# A nanobody against a bacterial PilZ domain-containing protein

A tyrosine stands out on one strand of this bacterial PilZ domain-containing protein, offering a binder both an aromatic face and a hydroxyl group. The binder studied here is a 118-residue nanobody.

Target sequence: MASESADIDRRGQKRYIMREGTYAFLRPPSNKIGQIIDISMSGLAFCYFSTNGASRDAQGLDLLVEEGLCLENIPYTTVNDFVLPNEQPFSQITMRRRCIKFGPLSVKHKQHLQQLIERYGCEA

Starting nanobody: QVQLQESGGGLVQAGGSLRLSCAASGSIASFNEMGWYRQAPGKEREFVAAIVSIGFTSYADSVKGRFTISRDNAKNTVYLQMNSLKPEDTAVYYCAVFYFGKRPSGYWGQGTQVTVSS

Co-folded model of the target and the binder:
Amino acid sequence: MASESADIDRRGQKRYIMREGTYAFLRPPSNKIGQIIDISMSGLAFCYFSTNGASRDAQGLDLLVEEGLCLENIPYTTVNDFVLPNEQPFSQITMRRRCIKFGPLSVKHKQHLQQLIERYGCEA
Amino acid sequence: QVQLQESGGGLVQAGGSLRLSCAASGSIASFNEMGWYRQAPGKEREFVAAIVSIGFTSYADSVKGRFTISRDNAKNTVYLQMNSLKPEDTAVYYCAVFYFGKRPSGYWGQGTQVTVSS
């Protein structure tokens, strides 16, 4: 039987499904929290709920886990943001998925990101 | 099949305090995110505060330092402690809860009136 295809992002980095309880926070003025769906060394996707369209961008984002703030003020750019199906389409609440690409990461950011992935990531 | 019950609203003088509560019941025992929004007459509903399951909080700039959100996971309840209230805080406050599990969903409460007199 053919195996599952490997999850590799567009930059050749392995992609990992993140466990529940991992969050991305778009720093002020956005202040939006979303649950991380998957992550690689070059980017991540998260889901969030919105009441008035796509959330605005911030200059950086934070990654949050049960132990607290794991990485802070990571530079990024948004690659895509789109509406997902919602059980309650008439509630004026939409679920969105945002895909982001990390900007330049410091050596310490790379180390901490790798540790985060090892601790909370699962291969797809 | 989620029901939200807000309570704790009322009339208070400027500078006073109120504590809002919102208890969730029904088919979902735990939510990834719980929060508060508010809507003043003639205005759009605006974000006030949110708290996620791991305890991280977020606030609108207009309420930072005055409002504190917290949650009791055993009671499936979220709270908003509102201190140093101002007339501009007058609004209907809505609890919101968001579930990111197998069937993602979001729910509004019915709202509770907060009126701050000068």
């Amino acid at each position: 039987m053919a195996s599952e295809s490997a999850d590799i992002d567009r930059r050749g980095q392995k992609r990992y499904i993140m466990r529940e309880g991992t969050y991305a926070f778009l720093r002020p003025p956005s202040n939006k929290i979303g649950q991380i769906i998957d992550i690689s060394m070059s980017g991540l996707a998260f889901c969030y709920f919105s009441t008035n369209g796509a959330s605005r961008d911030a200059q950086g984002l934070d990654l949050l886990v049960e132990e607290g703030l794991c990485l802070e003020n990571i530079p990024y750019t948004t690659v895509n943001d789109f509406v997902l199906p919602n059980e309650q389409p008439f509630s004026q609440i939409t679920m969105r998925r945002r895909c982001i690409k990390f900007g330049p990461l410091s050596v310490k950011h790379k180390q901490h990101l790798q540790q985060l992935i090892e601790r909370y990531g699962c291969e797809a | 099949q989620v029901q939200l019950q807000e309570s704790g609203g009322g009339l208070v003088q400027a500078g006073g305090s109120l504590r809002l509560s919102c208890a969730a019941s029904g088919s979902i025992a735990s939510f990834n995110e719980m929060g508060w929004y508010r809507q003043a007459p003639g205005k759009e509903r605006e974000f006030v505060a949110a708290i996620v399951s791991i305890g991280f909080t977020s606030y609108a700039d207009s309420v930072k330092g005055r409002f504190t959100i917290s949650r009791d996971n055993a009671k499936n309840t979220v709270y908003l402690q509102m201190n140093s209230l101002k007339p501009e805080d007058t609004a209907v406050y809505y609890c919101a809860v968001f579930y990111f599990g197998k069937r993602p969903s979001g729910y509004w409460g019915q709202g509770t009136q907060v009126t701050v007199s000068s």

All structures and outcomes below are computed, and none has been confirmed by experiment. Residues are numbered sequentially along each chain, not by an antibody scheme.

At the start, that tyrosine, target Tyr23, hydrogen-bonds to the binder's CDR1 and CDR2. CDR2 also covers target Phe25, Ile33 and Leu64, while CDR3 lies over target Phe49, Ile93 and Met95. Each variant is built on the current lead and compared with it, beginning with the starting nanobody.

## 1. p.Ser53Arg + p.Phe56Tyr

In CDR2, Ser53 hydrogen-bonds to target Tyr23, and Phe56 rests on target Phe25, Ile33 and Leu64. With both replaced, the modelled interaction gets weaker. Arg53 only grazes the tyrosine, while Tyr56 leaves Phe25 and Ile33 and bonds to the target backbone at Gly68 and Leu69. These bonds apparently fail to repay the losses, though neither mutation can be blamed alone.

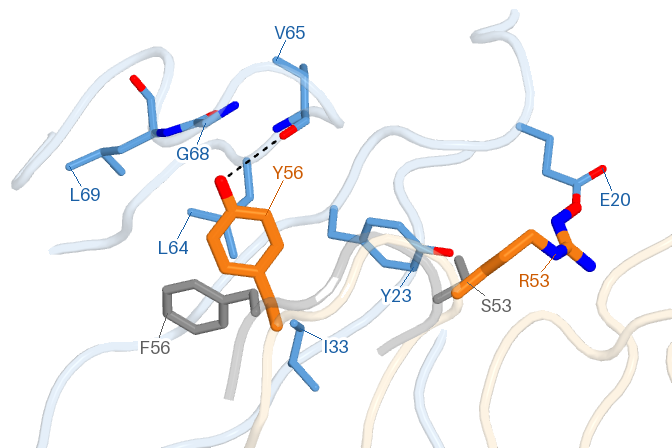
Binder p.Ser53Arg + p.Phe56Tyr near target Tyr23, Ile33 and Leu64, with old side chains gray, new ones orange and target residues blue. Here and below, any dashes link polar atoms that lie close in one sampled model; only those that persist from model to model count as bonds in the text.

## 2. p.Phe56Trp + p.Ser58Leu

Binder Phe56 changes along with CDR2 Ser58, which touches target Ile33 and bonds to the backbone of target Asn31. The modelled interface deteriorates. Trp56 keeps target Leu64 and bonds to the Val65 backbone but abandons Phe25 and Ile33. Leu58 reaches Phe25, yet has no hydroxyl to hold Asn31. Either change could be responsible.

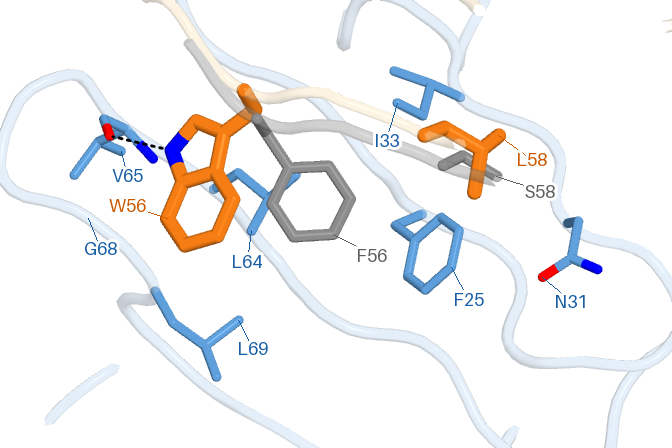
Binder p.Phe56Trp + p.Ser58Leu beside target Phe25, Asn31, Leu64 and Val65.

## 3. p.Phe56Thr + p.Phe100Tyr

Binder Phe56 now shrinks, and CDR3 Phe100, which lies against target Gln35, Tyr48 and Phe49, gains a hydroxyl. The modelled interaction is essentially unchanged, so the starting design stays. Thr56 retains only target Leu64, and Tyr100 keeps its predecessor's partners. A ring at 56 seems dispensable, unless the two mutations offset each other.

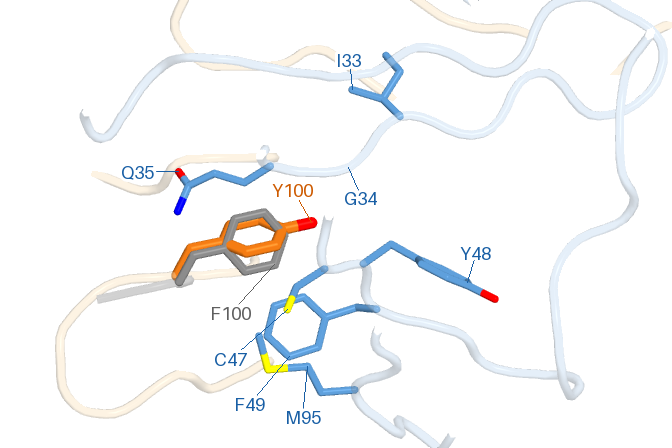
Binder p.Phe100Tyr among target Gln35, Tyr48 and Phe49.

## 4. p.Ile54Pro

Ile54 of CDR2 spans target Gly21, Tyr23, Leu64, Val65 and Glu66. Proline here makes the modelled interaction weaker. It touches only Glu66, and binder Asn32 loses its backbone bond to Tyr23, as Ser53 does its hydrogen bond. Proline's constrained backbone may distort the loop that presents Ser53.

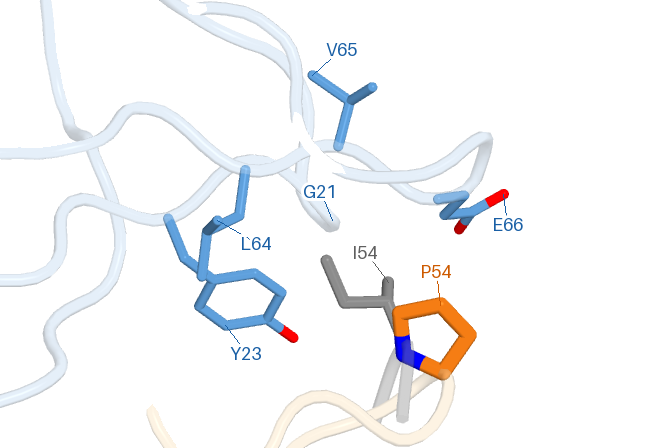
Binder p.Ile54Pro near target Tyr23, Leu64 and Glu66.

## 5. p.Ile54Thr

The same isoleucine, lying between target Tyr23 and the Leu64–Glu66 stretch, becomes threonine. The modelled interface improves, and this variant becomes the current lead. Like proline, Thr54 touches only Glu66, but binder Ser53 keeps its bond to Tyr23. Binder Asn32 gives up target Gln35 and now bonds to Tyr23 through its side chain, while binder Phe47 and Ser58 gain contact with target Asn31 and Phe25, respectively. The benefit probably comes from this resettling of neighbors.

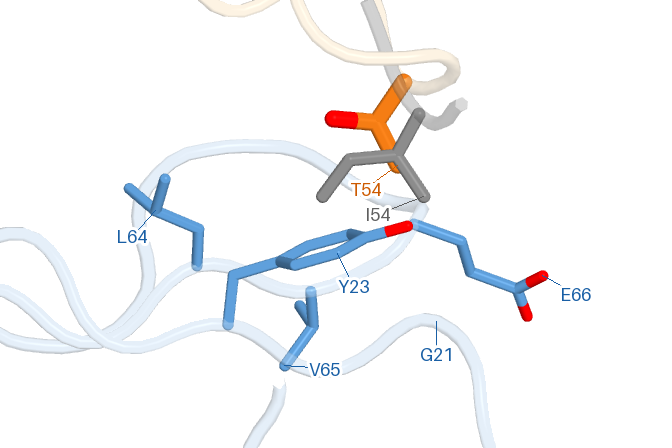
Binder p.Ile54Thr near target Tyr23, Leu64 and Glu66.

## 6. p.Phe98Met + p.Gly106Lys

In CDR3, Phe98 sits on target Phe49 and Ile93, and the Gly106 backbone bonds to target Gln88. This pair leaves the modelled interaction weaker. Met98 keeps the same partners, and Lys106 forms a salt bridge with target Glu87 and hydrogen bonds to Ser91 and the Ile93 backbone. However, the nanobody moves on the target, and its Asn32 lets go of Tyr23. The local gains seem to come at a cost elsewhere.

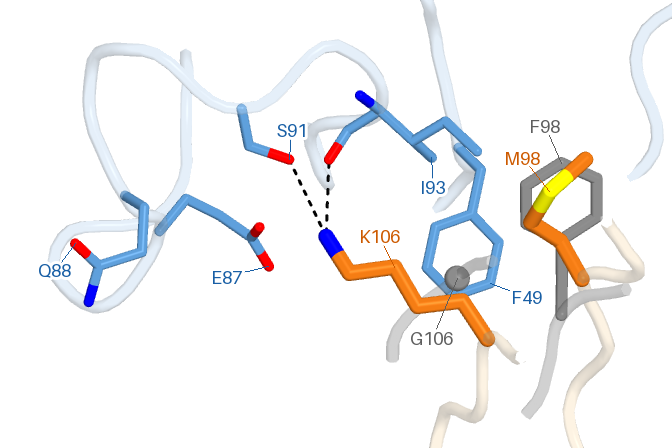
Binder p.Phe98Met + p.Gly106Lys with target Phe49, Glu87, Ser91 and Ile93.

## 7. p.Asn32Asp

Asn32 of CDR1, hydrogen-bonded to target Tyr23, exchanges its amide for a carboxylate. The modelled interface deteriorates. Asp32 merely brushes target Tyr23 and Gln35, and the bond is gone. In these surroundings the new charge may lack a partner, or be repelled by the binder's adjacent Glu33.

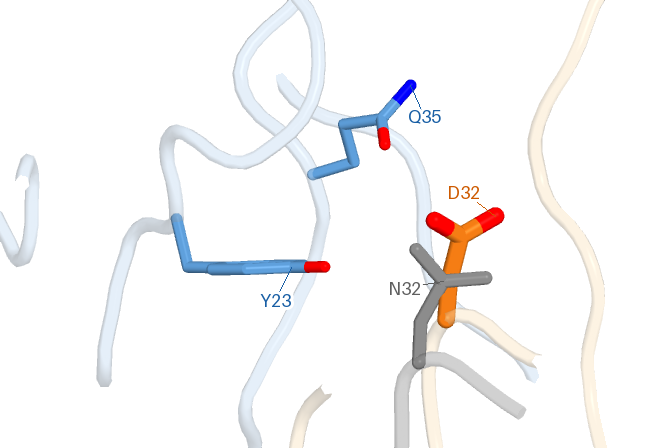
Binder p.Asn32Asp beside target Tyr23 and Gln35.

## 8. p.Pro104Leu

Pro104 of CDR3 leans on target Met95. With leucine in its place, the modelled interaction gets weaker. Leu104 keeps Met95 and adds target Cys47, but distant contacts rearrange: binder Phe47 leaves target Asn31, and binder Phe56 leaves target Phe25. Proline's rigidity may be worth more than leucine's reach.

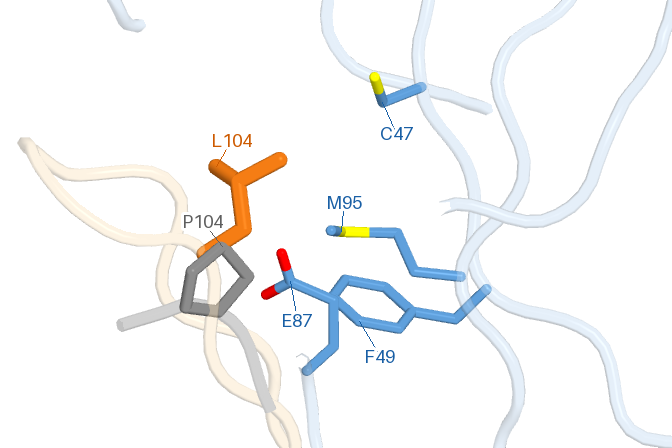
Binder p.Pro104Leu near target Cys47 and Met95.

## 9. p.Asn32Val + p.Tyr107Met

Binder Asn32, with its bond to target Tyr23, changes together with CDR3 Tyr107, which skims target Gln88 and Ile93. The modelled interaction becomes much weaker. Val32 touches Tyr23 but its side chain cannot hydrogen-bond, and Met107 finds no lasting partner. The lost bond plausibly contributes, although the two effects cannot be separated.

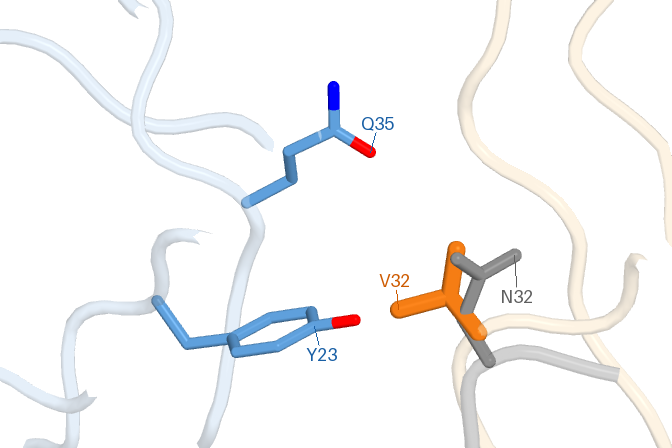
Binder p.Asn32Val beside target Tyr23 and Gln35.

## 10. p.Ser58Glu

In the current lead, Ser58 touches target Phe25 and hydrogen-bonds to target Asn31. Glutamate causes the modelled interface to deteriorate sharply. Glu58 hardly reaches Asn31, binder Phe56 loses target Ile33, and the bond from binder Asn32 to Tyr23 breaks. A long, charged side chain appears ill suited to this partly nonpolar spot.

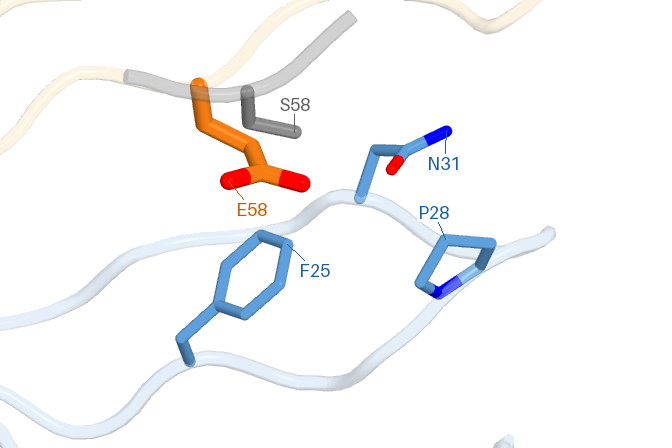
Binder p.Ser58Glu near target Phe25, Pro28 and Asn31.

## 11. p.Ser58Leu + p.Tyr59Thr

Binder Ser58 is replaced along with its neighbor Tyr59, which makes only glancing contact with target Asn31. The result is a far weaker modelled interaction. Leu58 covers target Phe25 and Ile33 without bonding to Asn31, binder Phe56 loses Phe25, and Thr59 has no stable contact. Every replacement of Ser58 accompanies a decline, suggesting that its small size and hydroxyl matter, though Thr59 may share the blame here.

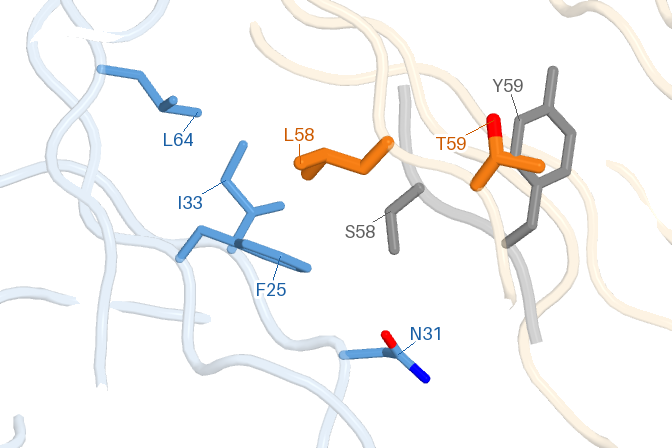
Binder p.Ser58Leu + p.Tyr59Thr near target Phe25, Asn31 and Ile33.

## 12. p.Ala50Thr + p.Phe98Arg

Ala50 of CDR2 lightly touches target Ile33, and binder Phe98 rests on target Phe49 and Ile93. The modelled interface deteriorates markedly. Thr50 holds no steady contact, and although Arg98 keeps the phenylalanine's partners, the nanobody repositions and its Asn32 loses Tyr23. A charge against this hydrophobic patch is a likely cost, but is not tested alone.

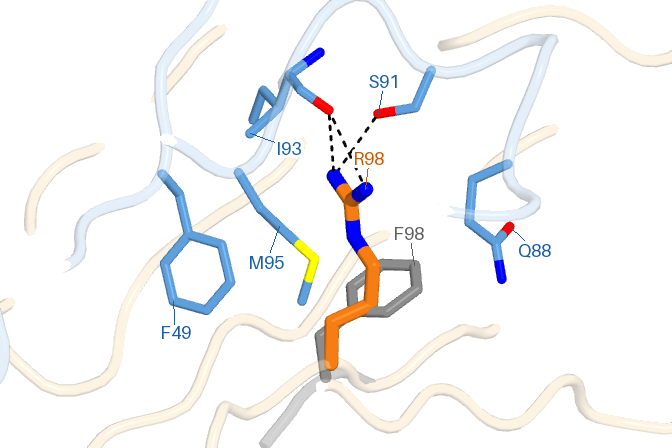
Binder p.Phe98Arg near target Phe49 and Ile93, with the old binder superimposed on the new pose.

## 13. p.Asn32Asp + p.Glu33Ile

In CDR1, Asn32 bonds to target Tyr23, and Glu33 lies against target Ile33. The modelled interaction gets stronger, and both mutations join Thr54 in the current lead. The binder's new Ile33 spreads over target Tyr23, Ile33 and Gly34, while Asp32 both contacts and hydrogen-bonds to Tyr23.

Since Asp32 alone is unfavorable in variant 7, the change at 33 makes the difference. Isoleucine probably suits this nonpolar surface better than glutamate, and it removes a negative charge beside Asp32. Whether the aspartate adds anything is unknown.

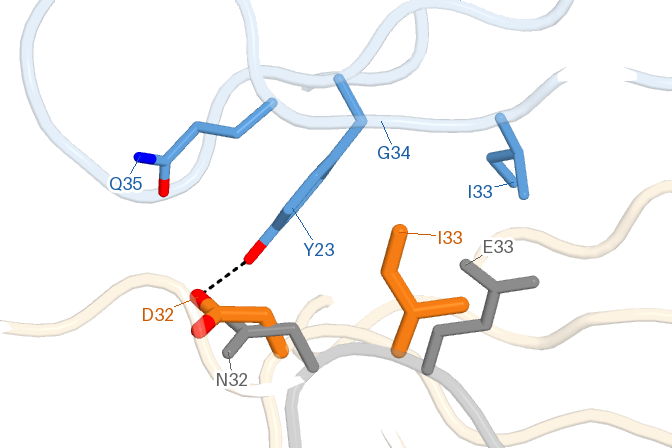
Binder p.Asn32Asp + p.Glu33Ile against target Tyr23, Ile33 and Gly34.

## 14. p.Val52Ala

Val52 of CDR2 presses against target Tyr23. Trimming it to alanine makes the modelled interaction much weaker. Ala52 still touches the tyrosine, but binder Gln1, Tyr37 and Ala50 lose target Phe90, Thr51 and Ile33, respectively. Valine's bulk may help seat the whole nanobody, although the local contacts do not explain so large an effect.

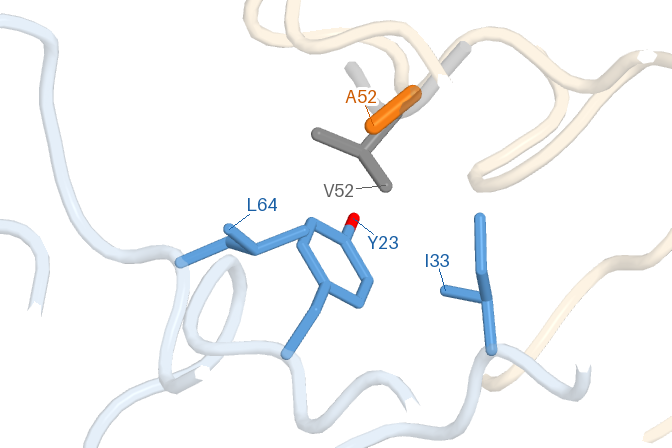
Binder p.Val52Ala near target Tyr23 and Ile33.

## 15. p.Val52Ile + p.Gly106Ala

Binder Val52, against target Tyr23, grows by one carbon. So does Gly106, whose backbone now bonds to target Ser91 and Gln92. The modelled interface deteriorates. Ile52 adds target Leu64, while Ala106 exchanges those bonds for contact with target Phe49 and Ile93, and binder Phe98 loses Ile93. The added methyl at 106 may crowd CDR3, but Ile52 could also contribute.

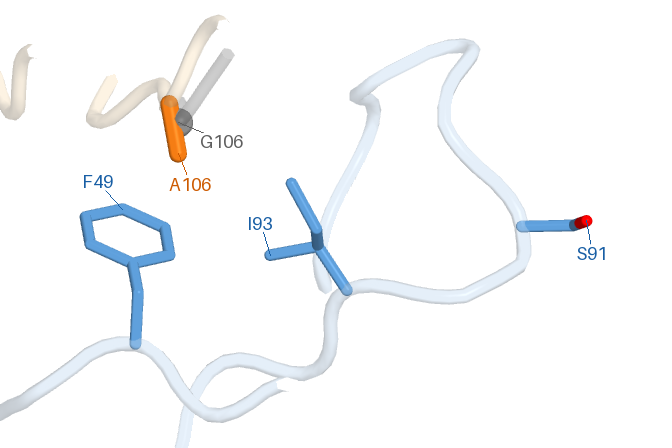
Binder p.Gly106Ala near target Phe49, Ser91 and Ile93.

## What the target asks of a binder

The best design is variant 13, carrying p.Asn32Asp + p.Glu33Ile + p.Ile54Thr. Its modelled interaction is far stronger than the starting nanobody's, and its interface is predicted with confidence.

Final nanobody: QVQLQESGGGLVQAGGSLRLSCAASGSIASFDIMGWYRQAPGKEREFVAAIVSTGFTSYADSVKGRFTISRDNAKNTVYLQMNSLKPEDTAVYYCAVFYFGKRPSGYWGQGTQVTVSS

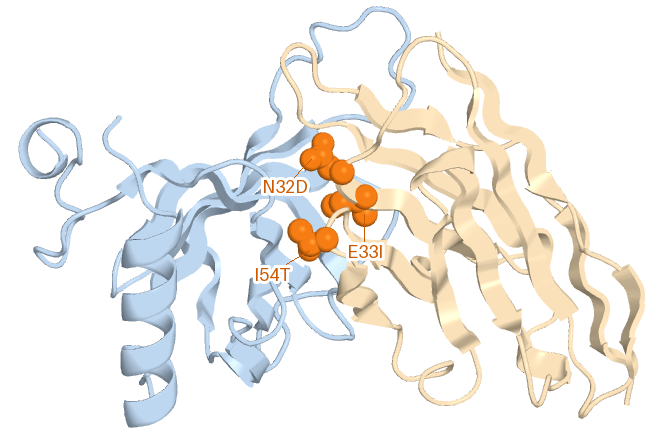
The final complex, with the target pale blue, the binder pale orange and side chains that differ from the start as orange spheres.

Around target Tyr23, the predictions favor hydrogen-bonding side chains at binder positions 32 and 53, a branched hydrophobic residue at 33 and valine at 52. They prefer threonine at 54 and a small serine at 58, beside target Phe25. In CDR3, they support keeping Phe98 on target Phe49 and Ile93, an aromatic ring at 100, Pro104 on target Met95, and Gly106 with its backbone bonds.

They disfavor proline at 54, alanine at 52, glutamate at 58, leucine at 104 and aspartate at 32 while Glu33 remains. Larger rings at 56, leucine at 58, arginine at 98 and side chains at 106 also look unpromising, though each is seen only in combination. In these models, a new local contact seldom pays when established contacts elsewhere are lost.